# Mutating a minibinder against a Pichia GSKIP domain-containing protein

The target was a GSKIP domain-containing protein from Pichia.

Target sequence: MSEVFCLKEYQFIVDNYTKLKYLEPLITKIELVKSDHSSSHLKVTWIEQVSERVFVDHEGWYVNPSEKYPTFEALAMKRSGGYHVKWGEALTERLNELDQLESD

Starting binder: DDEELEELIEEVLRIIKREYRRLKKKGAGPEAFADAYLKIVQKKAADYIKKKKVSEEEAREITRKVIFGVLEKLQ

A model of the two together, with the target as the first chain:
């Protein structure tokens, strides 16, 4: 996967988790770290206040290259229990609201 | 094309709503809903990508479009 494409993937994550209200509280901080001499990555601070370097390649998203996930969200759910819970809470809250609107 | 992708997103949303009702009846916790969402989206995106025979980069773009396309429908 080209460096340009990896940077696009990283920027997409930064944009969504910085701009979207329902995603913003799931993660304390996300930064794109560009490097001319090594692999660029995301520096992610989970709500548990632990920071990790997150990468993407053709096989997926990872912190540990021996354990790759198909999506950033799948990785985040494994790395942060708080992310996992809050994602599910936000999802069910919205689905419950839709059920109420669709009632007779 | 974009019409096919939109139809996929709508199909995925219907499946997610059905699974939500099933898990709610079982008293499932929030992690189970998150797991179900990702499992459904990843499976459906993968099936679509296989039919399209696209590059790895295109496959990754399609996957994120499905994930966030469904989230947009939920907003």
């Amino acid at each position: 996967m080209s460096e340009v494409f990896c940077l696009k993937e990283y920027q997409f994550i930064v944009d969504n988790y910085t701009k979207l209200k329902y995603l913003e509280p799931l993660i304390t901080k996300i930064e794109l770290v560009k490097s001319d001499h090594s692999s660029s990555h995301l520096k992610v601070t989970w709500i548990e206040q632990v920071s990790e370097r997150v990468f993407v390649d053709h096989e997926g998203w990872y912190v540990n290259p021996s354990e790759k996930y198909p999506t950033f969200e799948a990785l985040a759910m494994k790395r942060s229990g708080g992310y996992h819970v809050k994602w599910g809470e936000a999802l069910t809250e919205r689905l419950n609201e839709l059920d109420q609107l669709e009632s007779d | 094309d974009d019409e096919e992708l939109e139809e996929l997103i709508e199909e995925v949303l219907r499946i997610i709503k059905r699974e939500y009702r099933r898990l709610k009846k079982k008293g499932a916790g929030p992690e189970a809903f998150a797991d179900a969402y990702l499992k459904i989206v990843q499976k459906k995106a993968a099936d679509y990508i296989k039919k399209k025979k696209v590059s790895e980069e295109e496959a990754r773009e399609i996957t994120r479009k499905v994930i966030f396309g469904v989230l947009e429908k939920l907003q």

All structures and binding effects described here were computed rather than measured, so however plausible, they remain predictions.

## P30→T + E61→A + L74→R

In the starting binder, the first template, P30 touched target G88 and E89, E61 touched target F5, and L74 met target L95 while its backbone hydrogen-bonded to R94. The mutant came out far behind in the prediction. T30 kept its partners, but A61 lost steady contact and R74 only grazed target R94. Replacing a hydrophobic contact with a positive charge near R94 may have contributed.

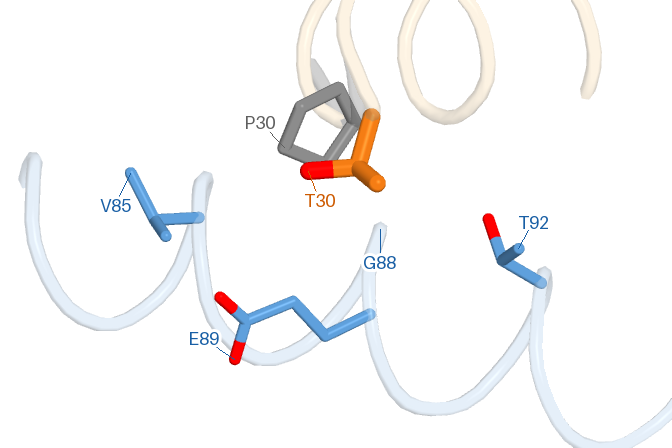
P30→T beside target G88 and E89, with the old side chain gray, the new one orange and target residues blue. Each close-up shows one of several predicted models, with close polar atoms joined by dashes; only those that persist from model to model count as bonds in the text.

## L71→Q

Binder L71, on helix 3, rested against target Y22 and W87. Glutamine came out ahead in the prediction, and this mutant became the template. Q71 hydrogen-bonded to target N16 and, through its backbone, to Y22, suggesting that this partly polar site suited an amide.

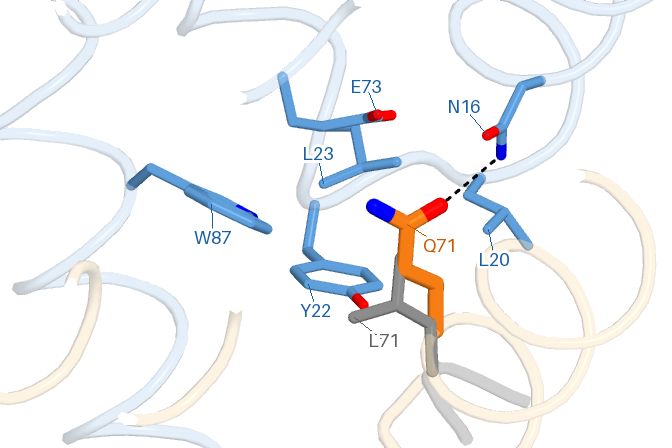
L71→Q among target N16, Y22 and W87.

## Y20→G + E31→K + L38→P + E56→F

Binder Y20 lay against target T92, L95 and N96, and L38 against target E73, A74, M77 and W87. E31 met target H84 and V85, and E56 met target H58. The prediction put this mutant far behind. K31 and F56 kept their partners, while G20 lost nearly all contact and P38 retained only target A74 and M77. Glycine and proline probably also destabilized their helices.

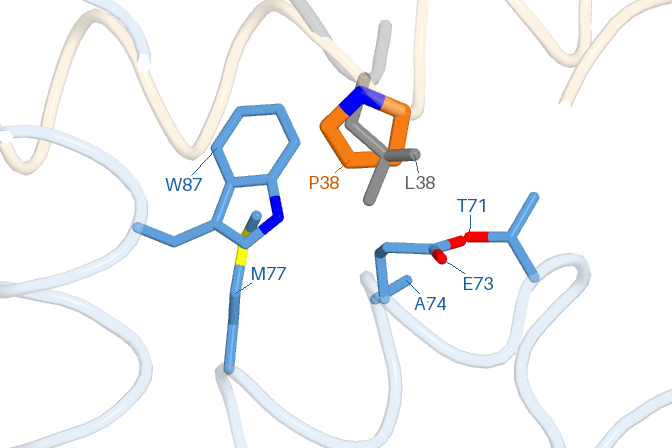
L38→P near target E73, A74, M77 and W87.

## A46→G

Binder A46, on helix 2, had no lasting target contact. The mutant finished about level in the prediction and was not kept. Glycine made no steady contact either, consistent with a position outside the interface.

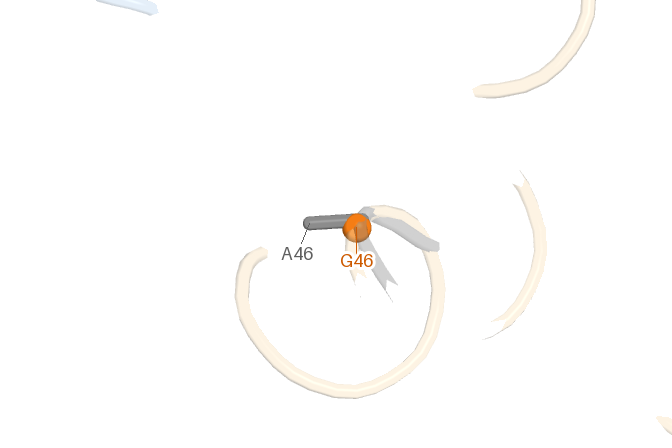
A46→G, with no target residue near enough to draw.

## A34→I

Binder A34, on helix 2, lightly brushed target M77, H84, W87, G88 and L91. Isoleucine fell behind in the prediction. It packed against all of these but H84, which lost its hydrogen bond to the backbone of binder E31. The branched side chain may have nudged the helix out of place.

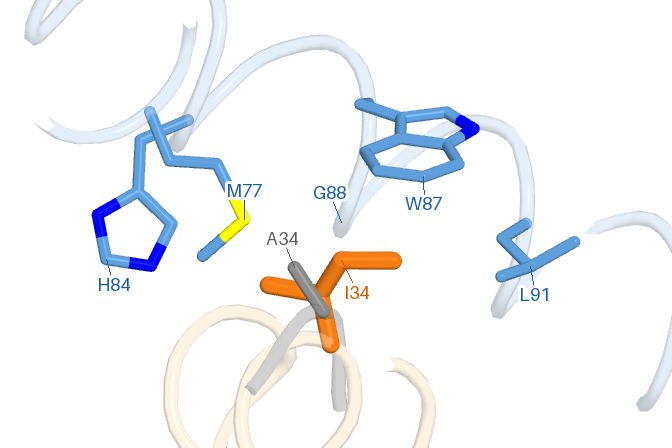
A34→I among target M77, H84, W87, G88 and L91.

## E56→Y

Binder E56, on helix 3, leaned on target H58. The prediction hardly moved, and the template stayed. Tyrosine touched the same histidine, so the negative charge seemed dispensable.

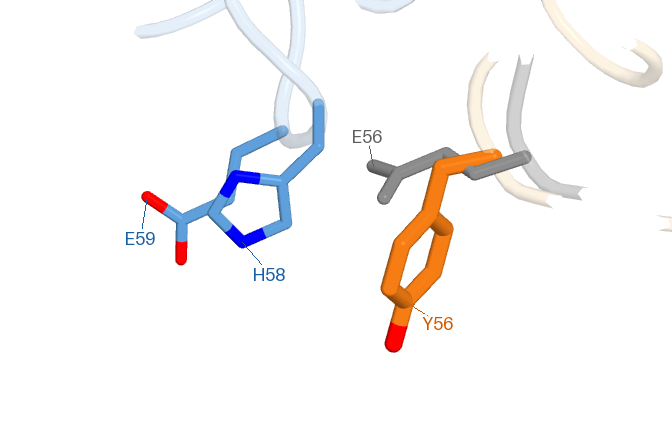
E56→Y beside target H58 and E59.

## E31→G + A34→Y + E57→V + R64→H

Binder E31 and A34 sat by target H84, E57 touched target F5, and R64 met target F12 and formed a salt bridge with E9. Together, the mutations landed far behind in the prediction. V57 kept its contact, and H64 traded the salt bridge for contacts including a hydrogen bond to target E73. Y34 pressed against target M77, H84 and W87, while G31 lost the backbone bond to H84 and binder L38 shed most of its packing. Crowding along helix 2 was one possible cause.

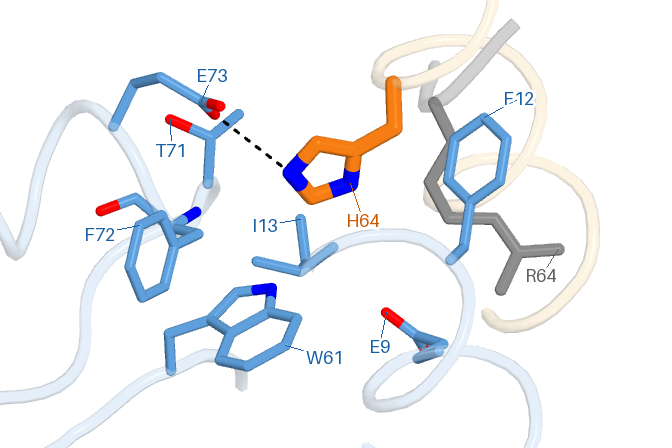
R64→H near target E9, F12, W61 and E73.

## Q71→S

Binder Q71 hydrogen-bonded to target N16 and Y22. With serine, the design came out behind in the prediction. The backbone bond to Y22 survived but the bond to N16 disappeared, presumably because serine was too short.

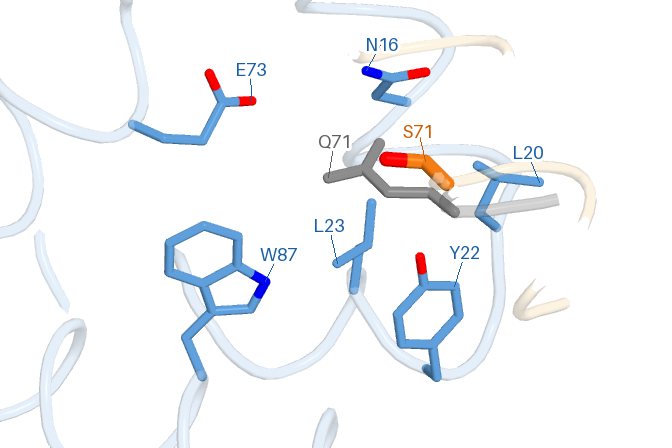
Q71→S among target N16, Y22 and W87.

## R21→E + E56→D + R60→F

Binder R21 formed salt bridges with target D99 and E102, and E56 touched target H58. R60 met target F5 and hydrogen-bonded to the backbones of H58 and P70. This mutant ran about even in the prediction and was set aside. E21 faced the like charge of target D99 and D56 made only faint contact, but F60 spread across target M1, F5, E9, V56, H58 and G60. That packing may have offset the polar losses.

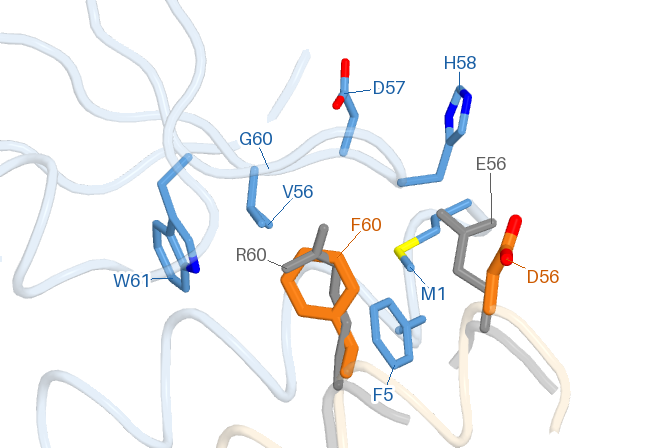
R60→F + E56→D near target M1, F5, V56 and H58.

## K17→R + Y20→F + A34→P + E61→A

Binder K17 paired with target E102, and Y20 lay along target T92, L95 and N96, hydrogen-bonding to the last. A34 skimmed the patch around target W87, and E61 grazed target E9. The combination moved ahead in the prediction and became the template.

R17 added a salt bridge to target D99, plus packing and a hydrogen bond to the backbone of L98. F20 kept the packing without the hydrogen bond, and A61 remained marginal. P34 settled against target M77, H84, W87, G88 and L91. Proline is often tolerated near the start of a helix, and its compact ring may have fitted without crowding, though no mutation was tested alone.

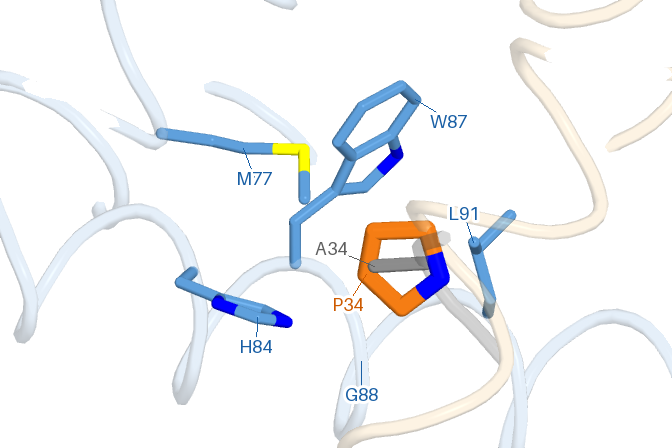
A34→P among target M77, H84, W87, G88 and L91.

## D35→E

Binder D35 made glancing contact with target M77 and H84. Glutamate came out roughly level in the prediction and was not adopted. Its longer side chain rested on M77, apparently to little effect.

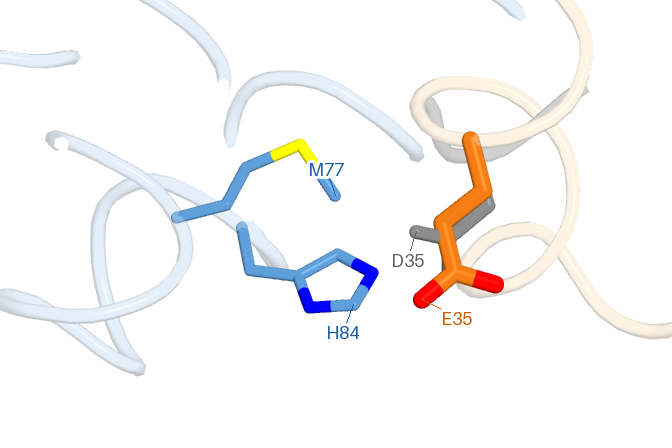
D35→E beside target M77 and H84.

## L38→W + E57→D + I67→E

Binder L38 contacted target E73, A74 and W87, E57 reached target M1, S2 and F5, and I67 lay against target T71 and E73. The mutant dropped far behind in the prediction. W38 retained only target A74, D57 only target F5, and E67 brought a negative charge close to target E73. Poor fit and charge repulsion were both plausible causes.

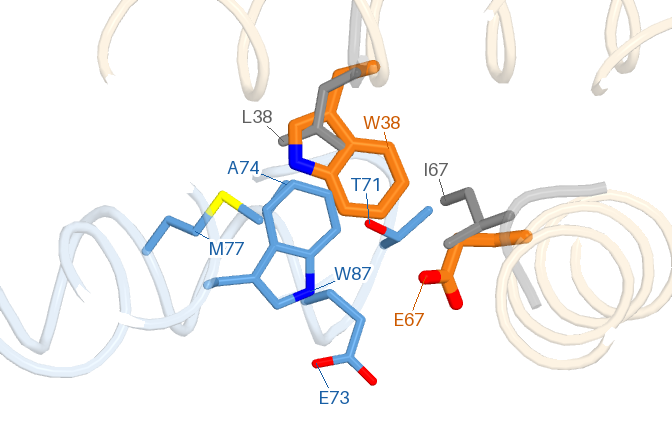
L38→W + I67→E near target T71, E73, A74 and W87.

## R18→K

Binder R18, on helix 1, had no steady partner on the target. Lysine left the prediction essentially unchanged, and the template stood. It found no partner either and preserved the charge, which likely explained the result.

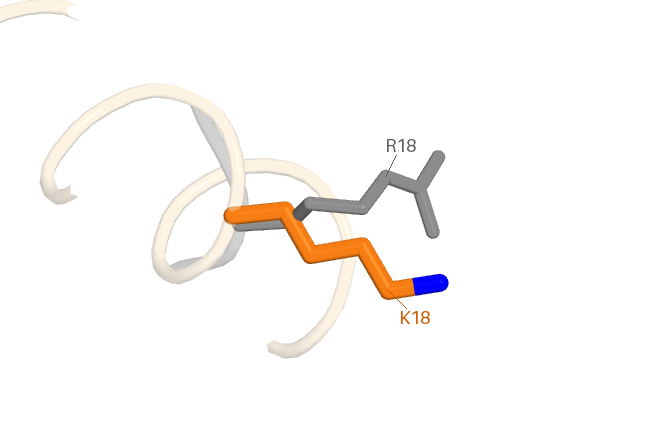
R18→K, with no target residue within drawing range.

## R17→L + R21→L + E57→L + Q75→L

Both binder arginines paired with target D99, and R17 also with target E102. E57 hydrogen-bonded to the target backbone at S2, and Q75 did so at K21. In the prediction, the leucines came out far behind. Those polar links vanished, although L21 found target L95 and L75 met target Y22, W87, A90 and L91. Hydrophobic contact apparently could not make up for them.

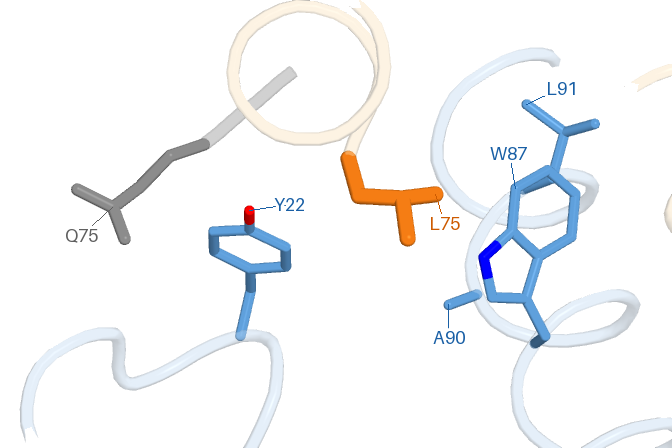
Q75→L near target Y22, W87, A90 and L91, with the old binder superimposed on the new pose.

## Q71→M + E72→W + Q75→L

Binder Q71 engaged target Y22 and L23, E72 touched target L20, and Q75 met target L20, K21 and Y22. This mutant ended up behind in the prediction. M71 lay against target L23 and W87, W72 stayed on target L20, and L75 made only slight contact. Losing the hydrogen bonds at both glutamine positions may have been the cost.

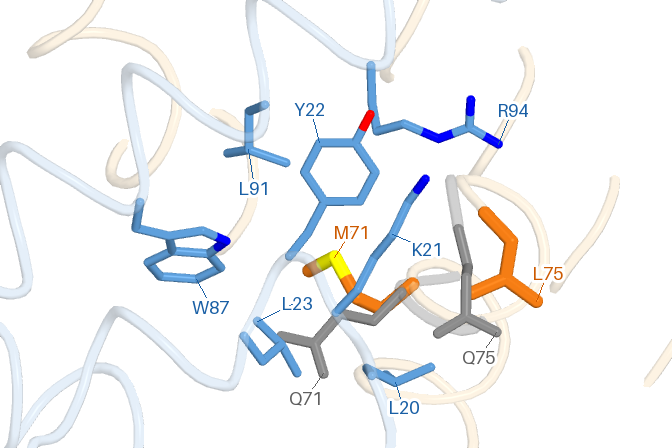
Q71→M + Q75→L near target K21, Y22, L23 and W87.

## K24→H + P34→L + R60→N

Binder K24 hydrogen-bonded to target N96, P34 occupied the patch around target W87, and R60 bonded to the target backbone at H58 and P70. The prediction placed the mutant far behind. H24 and N60 lost those bonds, and L34 kept only target M77 and W87. As with isoleucine and tyrosine at position 34, the backbone bond to target H84 disappeared, again hinting at crowding.

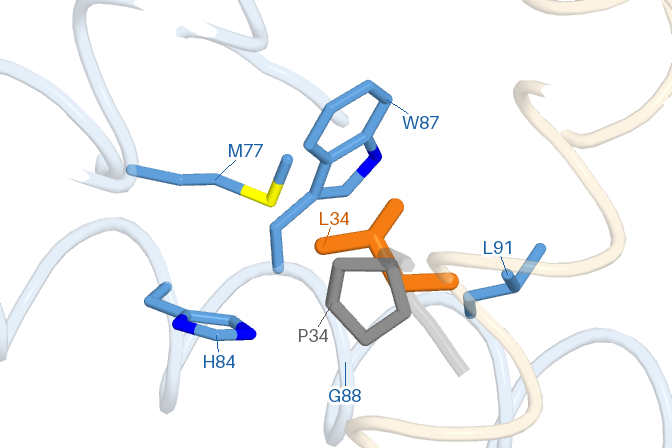
P34→L among target M77, H84 and W87.

## P30→T + R64→W + L74→I

Binder P30 touched target G88, R64 touched target F12, and L74 met target R94 and L95. The result was behind the template in the prediction. All those contacts persisted, with T30 adding target T92 and W64 adding target E9, so the local contacts offered no explanation. Elsewhere, binder R60 lost its bonds to the target backbone, which may have mattered.

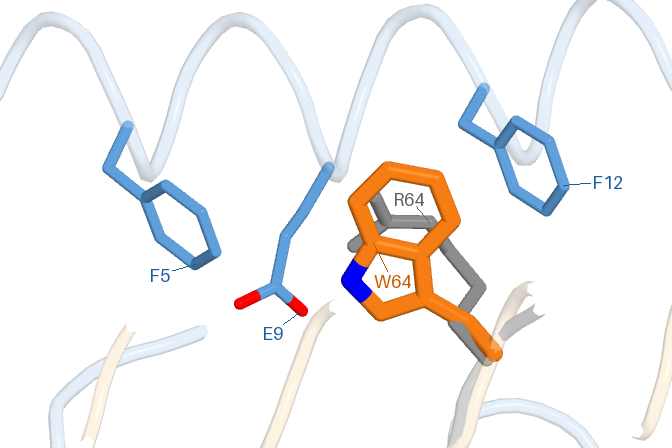
R64→W beside target F5, E9 and F12.

## F33→I + Y37→F + E56→P

Binder F33 rested on target L91 and T92, Y37 on target W87 and L91, and E56 grazed target H58. The mutant came out ahead in the prediction and became the template. I33 kept only target L91, F37 kept both partners, and P56 had none. Binder Q71 gained packing and a hydrogen bond with target W87. Smaller side chains may have let the helices settle around that tryptophan, but no single mutation could be credited.

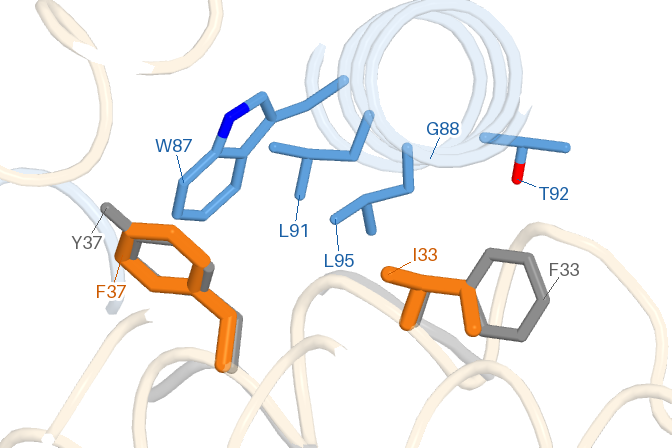
F33→I + Y37→F near target W87, L91 and T92.

## The final design and what the predictions favored

The best design carried K17→R + Y20→F + F33→I + A34→P + Y37→F + E56→P + E61→A + L71→Q and came out far ahead of the start in the prediction.

Final binder: DDEELEELIEEVLRIIRREFRRLKKKGAGPEAIPDAFLKIVQKKAADYIKKKKVSPEEARAITRKVIFGVQEKLQ

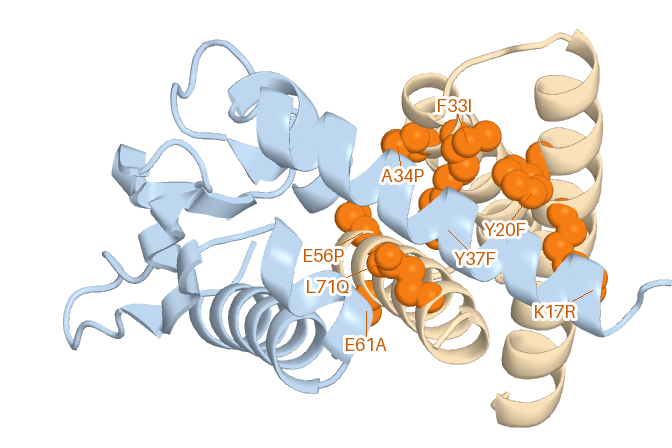
The final complex, with the target pale blue, the binder pale orange and side chains that differ from the start as orange spheres.

The predictions favored a hydrophobic center with polar contacts around it. Binder I33, P34, F37 and L38 covered the target surface around M77, W87 and L91, while binder I16, F20 and L74 gathered around target L95. Fit appeared to matter more than bulk, especially at position 34, where compact alanine or proline was preferred.

Around that center, they favored positive side chains at binder 17 and 21, facing the acidic patch of target D99 and E102, although one mutant tolerated E21. Position 60 seemed to need a large side chain, arginine or phenylalanine, against target F5 and H58, while binder R64 and F68 covered target F12. Glutamines suited binder 71 and 75, near target Y22. L71→Q was the only gain isolated to one mutation, though its hydrogen-bond partner later shifted from target N16 to W87. Binder positions 18, 35, 46 and 56 tolerated the single changes tried.

The predictions argued directly against isoleucine at binder 34 and against shortening Q71 to serine. Less certainly, since these came in combinations, they disfavored leucine or tyrosine at 34, glycine at 20, proline or tryptophan at 38, like charges facing the target at 67 and 74, and trading the peripheral salt bridges and hydrogen bonds for hydrophobic contact.